Biochemist: A histidine in a loop of our target, a DUF3892 domain-containing protein from Aquabacterium sp., sits against both chains of an antibody Fv.

The target: MSSYLVTEVSWSTHKSRVERIKWAPIAAPINGTVFDGELQVADVNDALAALARGDDVYARRYVDDPQVTPTRLRRVVNKQGHEVLESAEPSHPLTDLPEF

The starting Fv: VH: QVQLQQSGGGLVQPGGSMKIFCAASGFSFSTNSADWVRQSPEKGLEWVAEIGSNGLYGETYYAESVKGRFTITRDDSKSRMSLQMNSLRAEDTGIYYCSGKEDSPYYWGQGTTVTVSS VL: DIQLTQTPLSLPVSLGDQASISCRSSQSYSKNGRKIKIHWYLQKPGQSPKLLIYKTSNRVSGVPDRFSGSGSGTDFTLKISSVEAEDLGVYFCSQNVHPITFGGGTKLEIK

Computed backbone of the complex, before any changes:
């Protein structure tokens, strides 16, 4: 079981869905700024696949509190039957992440 | 080096059909969304349609002015995107560009003229 | 849809002048909360648009540093510090958040 931290997202123009991510493995979600590997640009499907195999995927929180836990992400099946990446915390949506 | 090479186009009568193509090199439609944009003197640059990458399940989107008449598709084995245009109207006349985004900058094809006139 | 209004429609200049082109968006955020960013293109006669500035202020590799973009909220500006002959043409702003829209264009031309 591995954990990953998403730091930035790239959006599609229409459905406002995340298309690509910038992410790295992390040793622990409490220290979301400590990476256990290098940041890489990846297709959103890589995050969906990680979630499907039971790994954790988080979104970085850009706040002035070093003890904050990063936001948990989840797989959701939309009305068209497609898997999408979504924040598990509605108060901390993926629109909070920087875009690339 | 990214290149988007367009083909097709020409003169068609109102109510007719036409298909235009965009072939890519150095760019993959399977990992990057792509669009058709048209240009006319009356409306300037106008977005027409988009097809999503595989991460977006190839979902398609259309401007209201073309919905139901135009169909965007792609063939990843040929590195090609296509726009089927049916029930053409005079207001569909213009230069059609394919465009794609790869992380940062957008790339554009050279343009294909479609003229709908009796 | 997000409307983009460019001013001026025509900008006559002498070579060496500073030029400033404005793009105003009808809203500062998309419906899902994404902040609007502006891309700038130059189109020369008989050519497709070519990207100069993306995400408001980032120059594409190879674009001269006399081009700069700035702005936030609904007000965005492209500046050319010293116009050269190869800068003449029609400038378009665009945004690609739900759905892609374009400004009406600004023709930069010799007076």
């Amino acid at each position: 079981m591995s954990s990953y931290l998403v730091t930035e997202v790239s959006w599609s123009t229409h459905k406002s869905r995340v298309e690509r991510i910038k992410w790295a493995p992390i040793a622990a979600p409490i220290n979301g700024t400590v990476f256990d590997g290098e940041l890489q640009v990846a297709d959103v499907n890589d995050a969906l696949a990680a979630l499907a195999r039971g790994d954790d995927v988080y979104a970085r929180r850009y706040v002035d509190d070093p003890q904050v836990t990063p936001t948990r992400l989840r797989r959701v099946v939309n009305k068209q039957g497609h898997e999408v990446l979504e924040s598990a915390e509605p108060s901390h949506p993926l629109t909070d992440l920087p875009e690339f | 080096q990214v290149q988007l090479q367009q083909s097709g186009g020409g003169l068609v009568q109102p109510g007719g059909s036409m298909k235009i193509f965009c072939a890519a090199s150095g760019f993959s439609f399977s990992t990057n969304s792509a669009d058709w944009v048209r240009q006319s003197p009356e409306k300037g640059l106008e977005w027409v349609a988009e097809i999503g990458s595989n991460g977006l399940y190839g979902e398609t989107y259309y401007a209201e002015s073309v919905k139901g008449r135009f169909t965007i598709t792609r063939d990843d084995s040929k590195s090609r995107m296509s726009l089927q245009m049916n029930s053409l109207r005079a207001e569909d006349t213009g230069i059609y560009y394919c465009s794609g985004k790869e992380d940062s900058p957008y790339y554009w094809g050279q343009g294909t003229t479609v003229t709908v006139s009796s | 849809d997000i409307q983009l209004t460019q001013t001026p429609l025509s900008l006559p200049v002498s070579l060496g002048d500073q030029a400033s082109i404005s793009c105003r968006s009808s809203q500062s955020y998309s419906k899902n909360g994404r902040k609007i960013k502006i891309h700038w293109y130059l189109q020369k006669p008989g050519q497709s648009p070519k990207l100069l500035i993306y995400k408001t202020s980032n120059r594409v590799s190879g674009v001269p540093d006399r081009f700069s973009g700035s702005g936030s909220g609904t007000d965005f500006t492209l500046k050319i510090s010293s116009v050269e002959a190869e800068d003449l043409g029609v400038y378009f702003c665009s945004q690609n958040v739900h759905p892609i829209t374009f400004g009406g264009g600004t023709k930069l031309e010799i007076k």

What surrounds that histidine?

Structural biologist: It is H14, in the loop from S12 to V18, and the site also includes E19, R20, D43, H82 and E99. Target residues have no prefix, while H: and L: mark the antibody's heavy and light chains, each numbered sequentially. Every structure and binding effect here comes from computational prediction, not measurement.

Biochemist: Take L:N96D/L:H98Q in CDR-L3. L:N96 packs against T13, while L:H98 grazes T13 and H14.

Structural biologist: Predicted affinity increases, making this the best design so far. L:D96 only brushes T13, L:Q98 lightly touches T13 and S16, and H:K101 loses its hydrogen bond to S10. These contacts don't explain the gain.

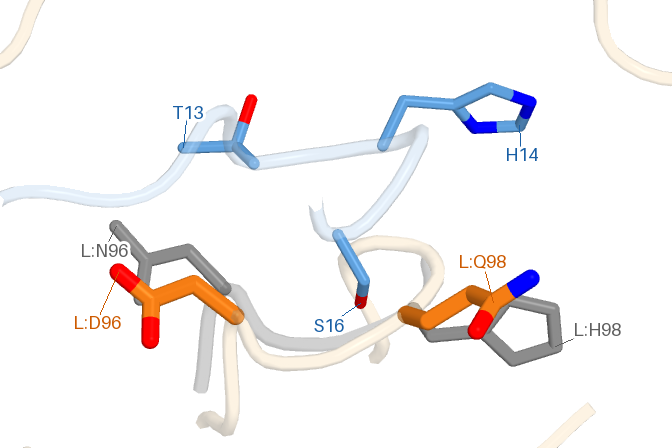
L:H98Q and L:N96D beside T13, H14 and S16, with old side chains gray, new ones orange and target residues blue. Only one of the repeated predictions is pictured each time, with dashes for its possible hydrogen bonds; some don't hold up in repeat predictions, and the text doesn't count them.

Biochemist: On that background, what about H:G55D/L:I100L? The CDR-H2 glycine skims D43, V44 and N45, and the CDR-L3 isoleucine rests on T13.

Structural biologist: The pair is expected to hurt and is dropped. H:D55 hydrogen-bonds to N45 but puts a negative charge beside D43, while L:L100 gives up the T13 packing. Either the repulsion or the lost fit could be responsible.

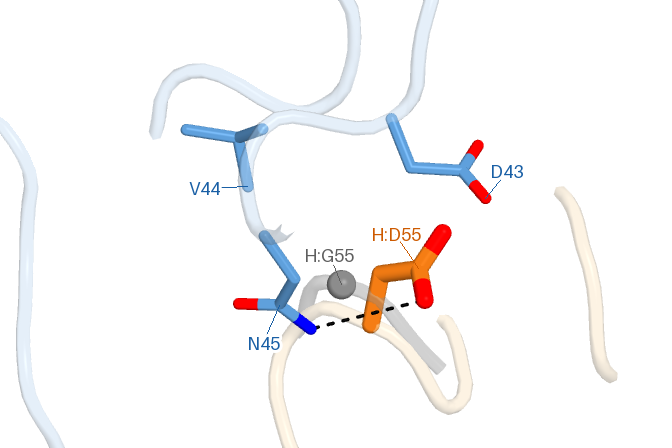
H:G55D with target D43, V44 and N45.

Biochemist: And H:L56M/L:N32F? H:L56 lies against S12, R17 and E19. L:N32, in CDR-L1, packs on S16 and hydrogen-bonds to its backbone.

Structural biologist: Predicted affinity is essentially unchanged, so neither is kept. Methionine covers the same residues as leucine, and L:F32 trades the hydrogen bond for packing against K15 and S16, perhaps an even exchange.

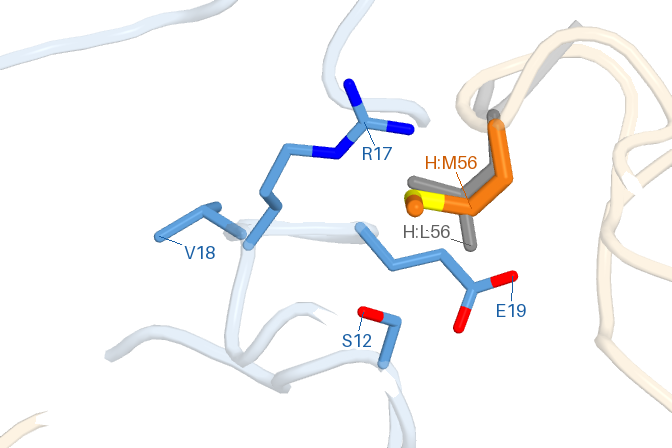
H:L56M with target S12, R17, V18 and E19.

Biochemist: How does H:S53T/H:E59Y/H:Y106A fare? In CDR-H2, H:S53 hydrogen-bonds to E19, and H:E59 forms a salt bridge with R17 and a hydrogen bond with H82. H:Y106, in CDR-H3, grazes T13.

Structural biologist: Predicted affinity decreases sharply, and the variant is discarded. No reliable complex emerges, so I can only speculate: tyrosine cannot replace the charge pairing with R17, and threonine's methyl may crowd the approach to E19.

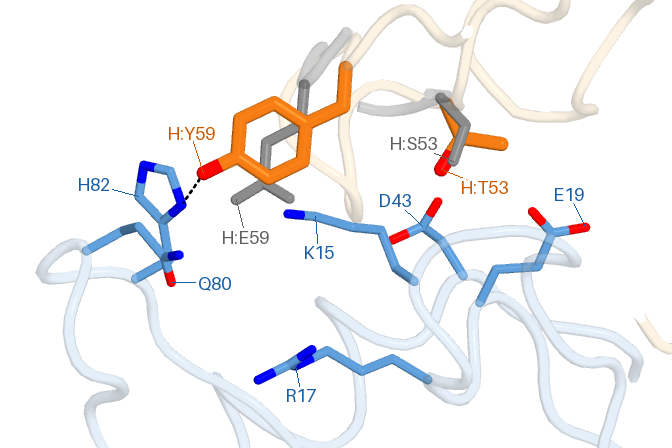
H:E59Y and H:S53T with target K15, R17, E19, D43, Q80 and H82.

Biochemist: Consider H:S30F/H:N54F/H:L56P/L:D96V. H:S30 in CDR-H1 brushes D43, H:N54 makes a backbone hydrogen bond with N45, H:L56 covers S12, R17 and E19, and L:D96 skims T13.

Structural biologist: This is expected to hurt badly, and we leave it. Its placement on the target is too uncertain to read contacts. Proline may distort CDR-H2, and the phenylalanines may be too bulky for this polar surface.

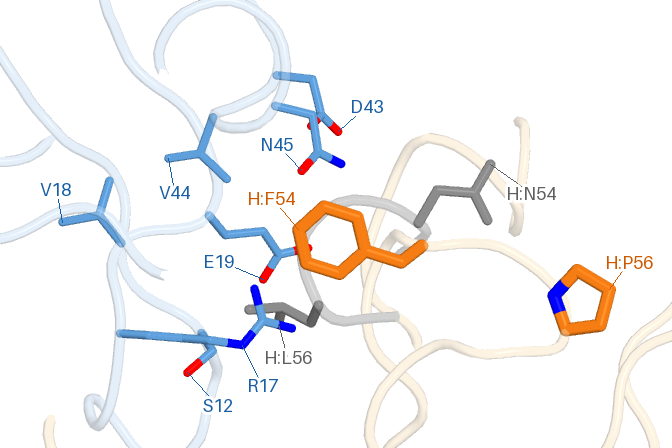
H:N54F and H:L56P with target S12, R17, V18, E19, D43, V44 and N45.

Biochemist: What of H:T31S/H:G52E/H:G55A/L:N32F? H:T31 grazes R20, H:G52 has no lasting contact, H:G55 skims the D43 patch, and L:N32 bonds to the S16 backbone.

Structural biologist: Together they are expected to help, and all enter the best design so far. H:S31 makes a backbone hydrogen bond with R20, H:E52 brushes S12, H:A55 packs against D43, and L:F32 lies along K15 and S16. L:R34 gains hydrogen bonds to S12 and S16, though H:S33 loses those to E19 and H:E50 its bond to T13. Alanine plausibly fills space beside D43 without repelling it, but no replacement can be credited alone.

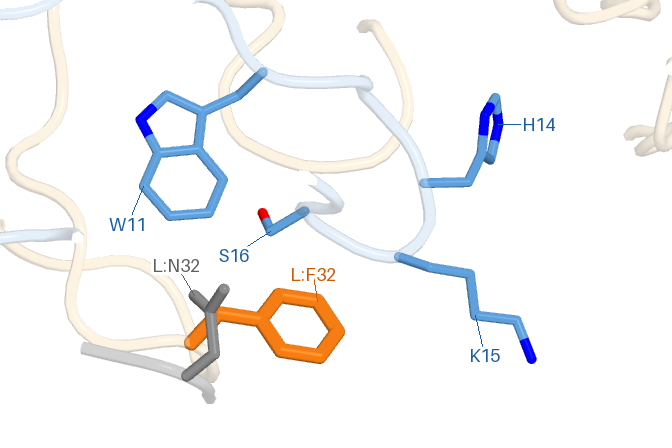
L:N32F with target W11, H14, K15 and S16.

Biochemist: From there, H:N32Y/L:K37L/L:P99G? H:N32 in CDR-H1 hydrogen-bonds to R20, L:K37 in CDR-L1 just reaches E99, and L:P99 in CDR-L3 sits against H14.

Structural biologist: Predicted affinity increases, so all are carried forward. H:Y32 packs on R20, an arrangement that suits an aromatic ring and an arginine. L:G99 hydrogen-bonds to T13, backbone to backbone, possibly because glycine brings flexibility and the amide hydrogen that proline lacks. L:L37 still only grazes E99, but L:K55 gains a salt bridge there. H:S33 and H:E50 recover bonds to E19 and T13, while H:S31 loses its bond to R20.

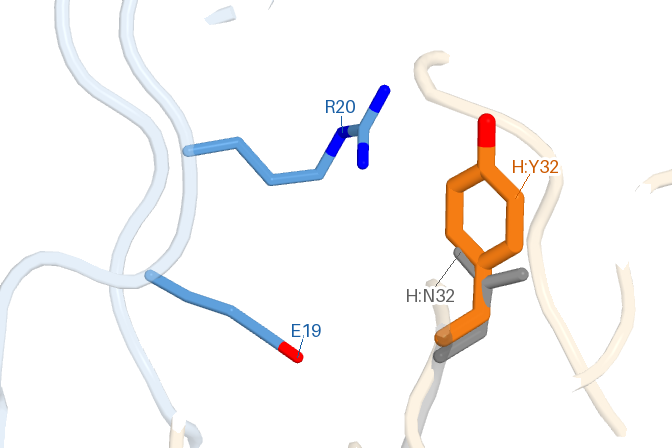
H:N32Y with target E19 and R20.

Biochemist: Then H:S31D/H:Y32M/H:L56G? H:S31 brushes E19 and R20, H:Y32 rests on R20, and H:L56 covers S12 and E19.

Structural biologist: We set it aside, because predicted affinity decreases. H:D31 and H:M32 hold no steady contact, and H:G56 only skims the surface. H:E52 gains a salt bridge with K15 but approaches the like-charged E19, which loses its bonds to H:S33 and H:S53. Removing the ring and the leucine probably loosens the fit around E19 and R20.

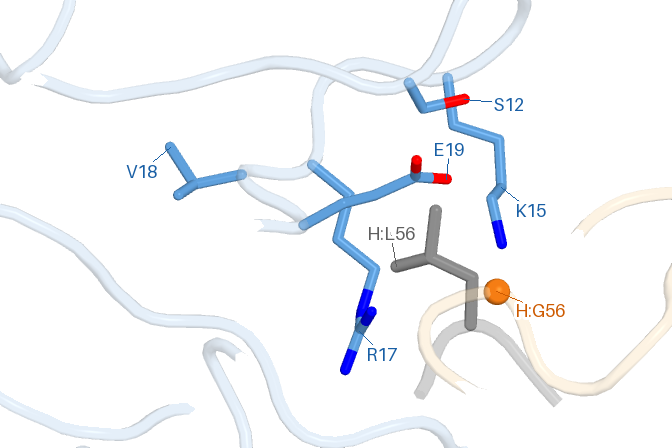
H:L56G with target S12, K15, R17, V18 and E19.

Biochemist: Now H:Y57W/L:R34Y/L:I100V. H:Y57 in CDR-H2 packs against H82 and hydrogen-bonds to the E83 backbone. L:R34 in CDR-L1 lies on W11 and T95, bonds to S16 and pairs with E99. L:I100 rests on T13.

Structural biologist: Predicted affinity decreases steeply, so nothing is retained. The complex cannot be modelled with confidence. Losing the arginine's charge and reach is one plausible cause, and losing the H:Y57 hydroxyl is another.

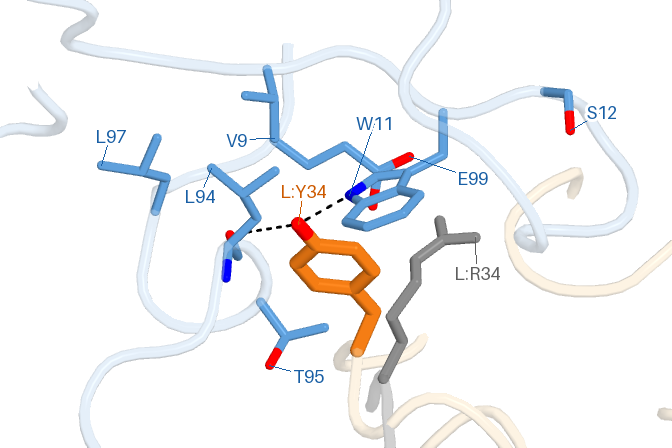
L:R34Y with target V9, W11, S12, L94, T95, L97 and E99.

Biochemist: What happens with H:Y32E/H:L56Y/H:Y57F/L:G99L? The old residues contact, in order, R20, S12 and E19, H82 and E83, and the T13 backbone.

Structural biologist: They are expected to hurt severely and are not adopted. No dependable binding geometry appears. Glutamate could in principle pair with R20, but the variant removes the ring there, strips the hydroxyl from H:Y57 and adds bulk near T13, any of which might matter.

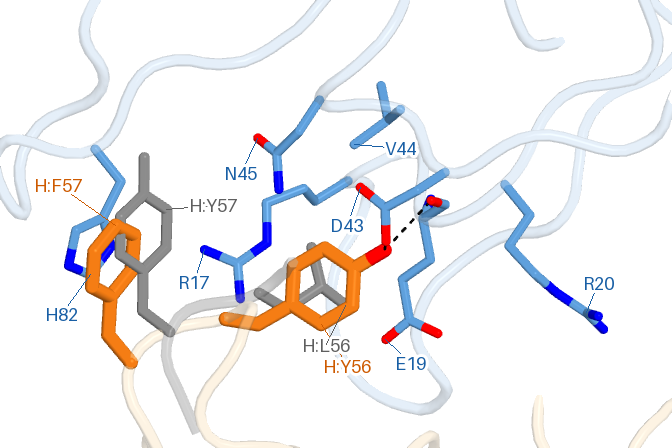
H:L56Y and H:Y57F with target R17, E19, R20, D43, V44, N45 and H82.

Biochemist: And H:L56F/H:Y57A/L:D96M? H:L56 packs on S12 and E19, H:Y57 holds H82 and E83, and L:D96 grazes T13.

Structural biologist: The best design so far stands, as predicted affinity decreases greatly. H:F56 packs against R17, E19 and V44, L:M96 still just brushes T13, and H:A57 loses contact. Salt bridges form from H:E52 to R17 and H:K101 to E19, but the H:S53 bond to E19 and the L:K55 bridge to E99 disappear. Every variant replacing H:Y57 has fared badly, suggesting that ring and hydroxyl both matter, though it never changes alone.

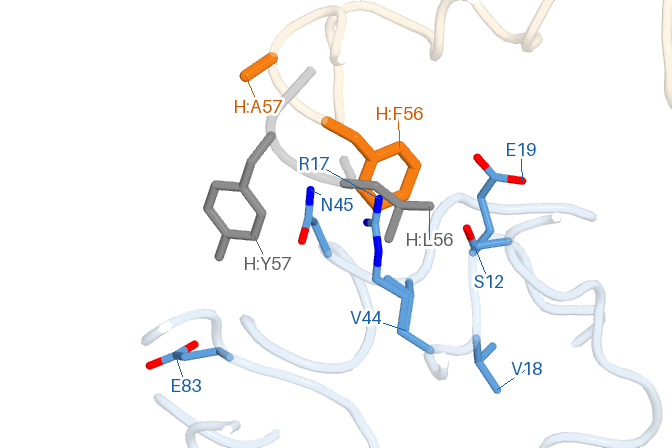
H:L56F and H:Y57A with target S12, R17, V18, E19, V44, N45 and E83.

Biochemist: Take H:Y32N/H:A55K. The tyrosine lies on R20 and the alanine on D43.

Structural biologist: That is expected to hurt, so both old residues stay. H:K55 does form a salt bridge with D43, but H:N32 hardly reaches R20, H:S53 releases E19, and H:Y57 releases the E83 backbone. An exposed charge pair may be too little compensation, or the long lysine may displace CDR-H2.

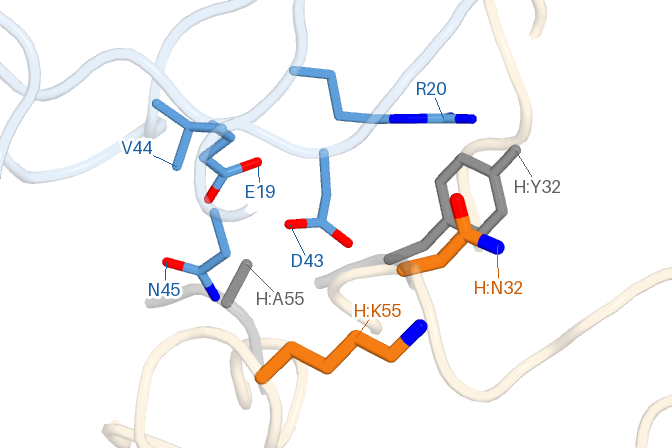
H:A55K and H:Y32N with target E19, R20, D43, V44 and N45.

Biochemist: How about H:Y32W/H:S53T, where tyrosine packs on R20 and serine hydrogen-bonds to E19?

Structural biologist: Predicted affinity decreases by a wide margin, and the pair is rejected. Neither new residue keeps a stable contact, and packing on D43 and S12 is lost too. Although the chemistry is similar, the larger side chains may not fit. Both variants containing H:S53T fare very poorly, but neither isolates it.

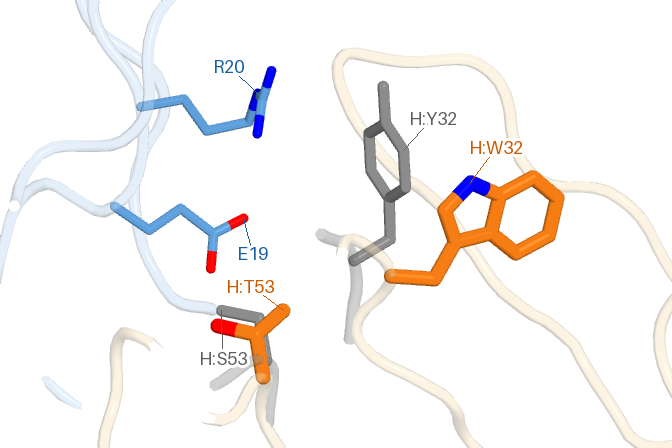
H:Y32W and H:S53T with target E19 and R20.

Biochemist: And H:D103S/L:G99N? The CDR-H3 aspartate forms a salt bridge with R20 and packs on F100, while the glycine bonds to the T13 backbone.

Structural biologist: It is expected to hurt considerably and is not kept. H:S103 merely grazes F100. L:N99 packs against H14 and hydrogen-bonds to it, but the backbone link to T13 is gone. The lost salt bridge and backbone bond probably outweigh the new contacts.

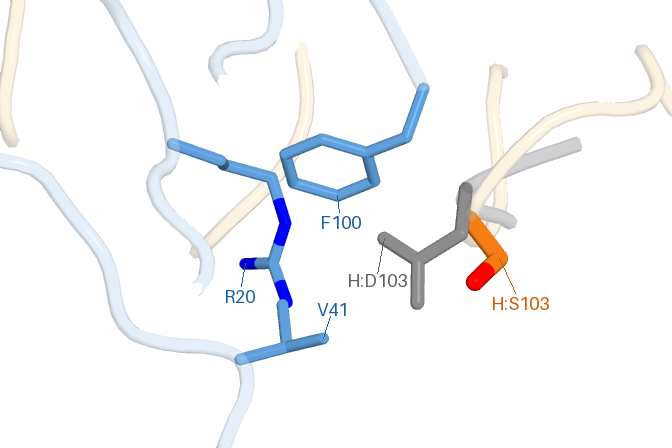
H:D103S with target R20, V41 and F100.

Biochemist: What about H:P105L/L:N58D, in CDR-H3 and CDR-L2? Neither old residue consistently touches the target.

Structural biologist: Predicted affinity increases, and both are kept. The new residues make no steady contact either, but H:K101 now hydrogen-bonds to the W11 backbone, and H:D103 bonds to and packs on S10. H:S33 loses its bond to E19, and L:K55 its salt bridge with E99. Removing proline may let CDR-H3 settle differently, though L:N58D could also contribute.

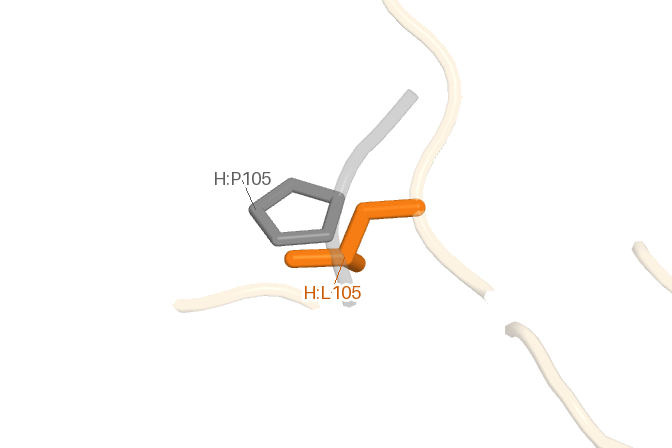
H:P105L, with no target residue close enough to be drawn.

Biochemist: Which design is best overall?

Structural biologist: That one, with predicted affinity far above the start and a confidently modelled interface. It carries H:T31S/H:N32Y/H:G52E/H:G55A/H:P105L and L:N32F/L:K37L/L:N58D/L:N96D/L:H98Q/L:P99G.

Its sequence: VH: QVQLQQSGGGLVQPGGSMKIFCAASGFSFSSYSADWVRQSPEKGLEWVAEIESNALYGETYYAESVKGRFTITRDDSKSRMSLQMNSLRAEDTGIYYCSGKEDSLYYWGQGTTVTVSS VL: DIQLTQTPLSLPVSLGDQASISCRSSQSYSKFGRKILIHWYLQKPGQSPKLLIYKTSDRVSGVPDRFSGSGSGTDFTLKISSVEAEDLGVYFCSQDVQGITFGGGTKLEIK

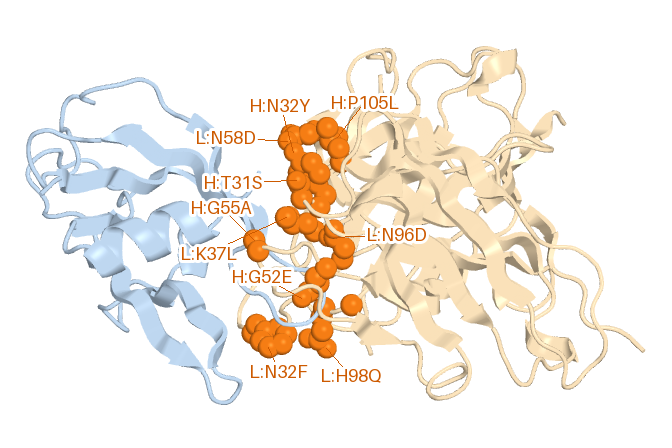
The whole final complex, with the target pale blue, the binder pale orange and side chains that differ from the start as orange spheres.

Biochemist: So what does this target want from a binder?

Structural biologist: The predictions favor enclosing H14 with the aromatic H:W47, H:Y61 and L:F32, with H:E50 hydrogen-bonding to T13 and H14. Beside T13, they favor glycine at L:99 for backbone contact and isoleucine at L:100 for packing.

R20 is best served by tyrosine at H:32 and a negative charge at H:103, and E99 by the long, positive L:R34. In CDR-H2, the preferred set is a small hydroxyl at H:53 for E19, alanine at H:55 against D43, leucine or perhaps methionine at H:56, and tyrosine at H:57 for H82 and E83.

Because replacements always come in groups, the cautions are tentative. The predictions argue against charge at H:55, aromatics, glycine or proline at H:56, larger residues at H:53 or L:99, and giving up H:Y32, H:Y57, H:D103 or L:R34.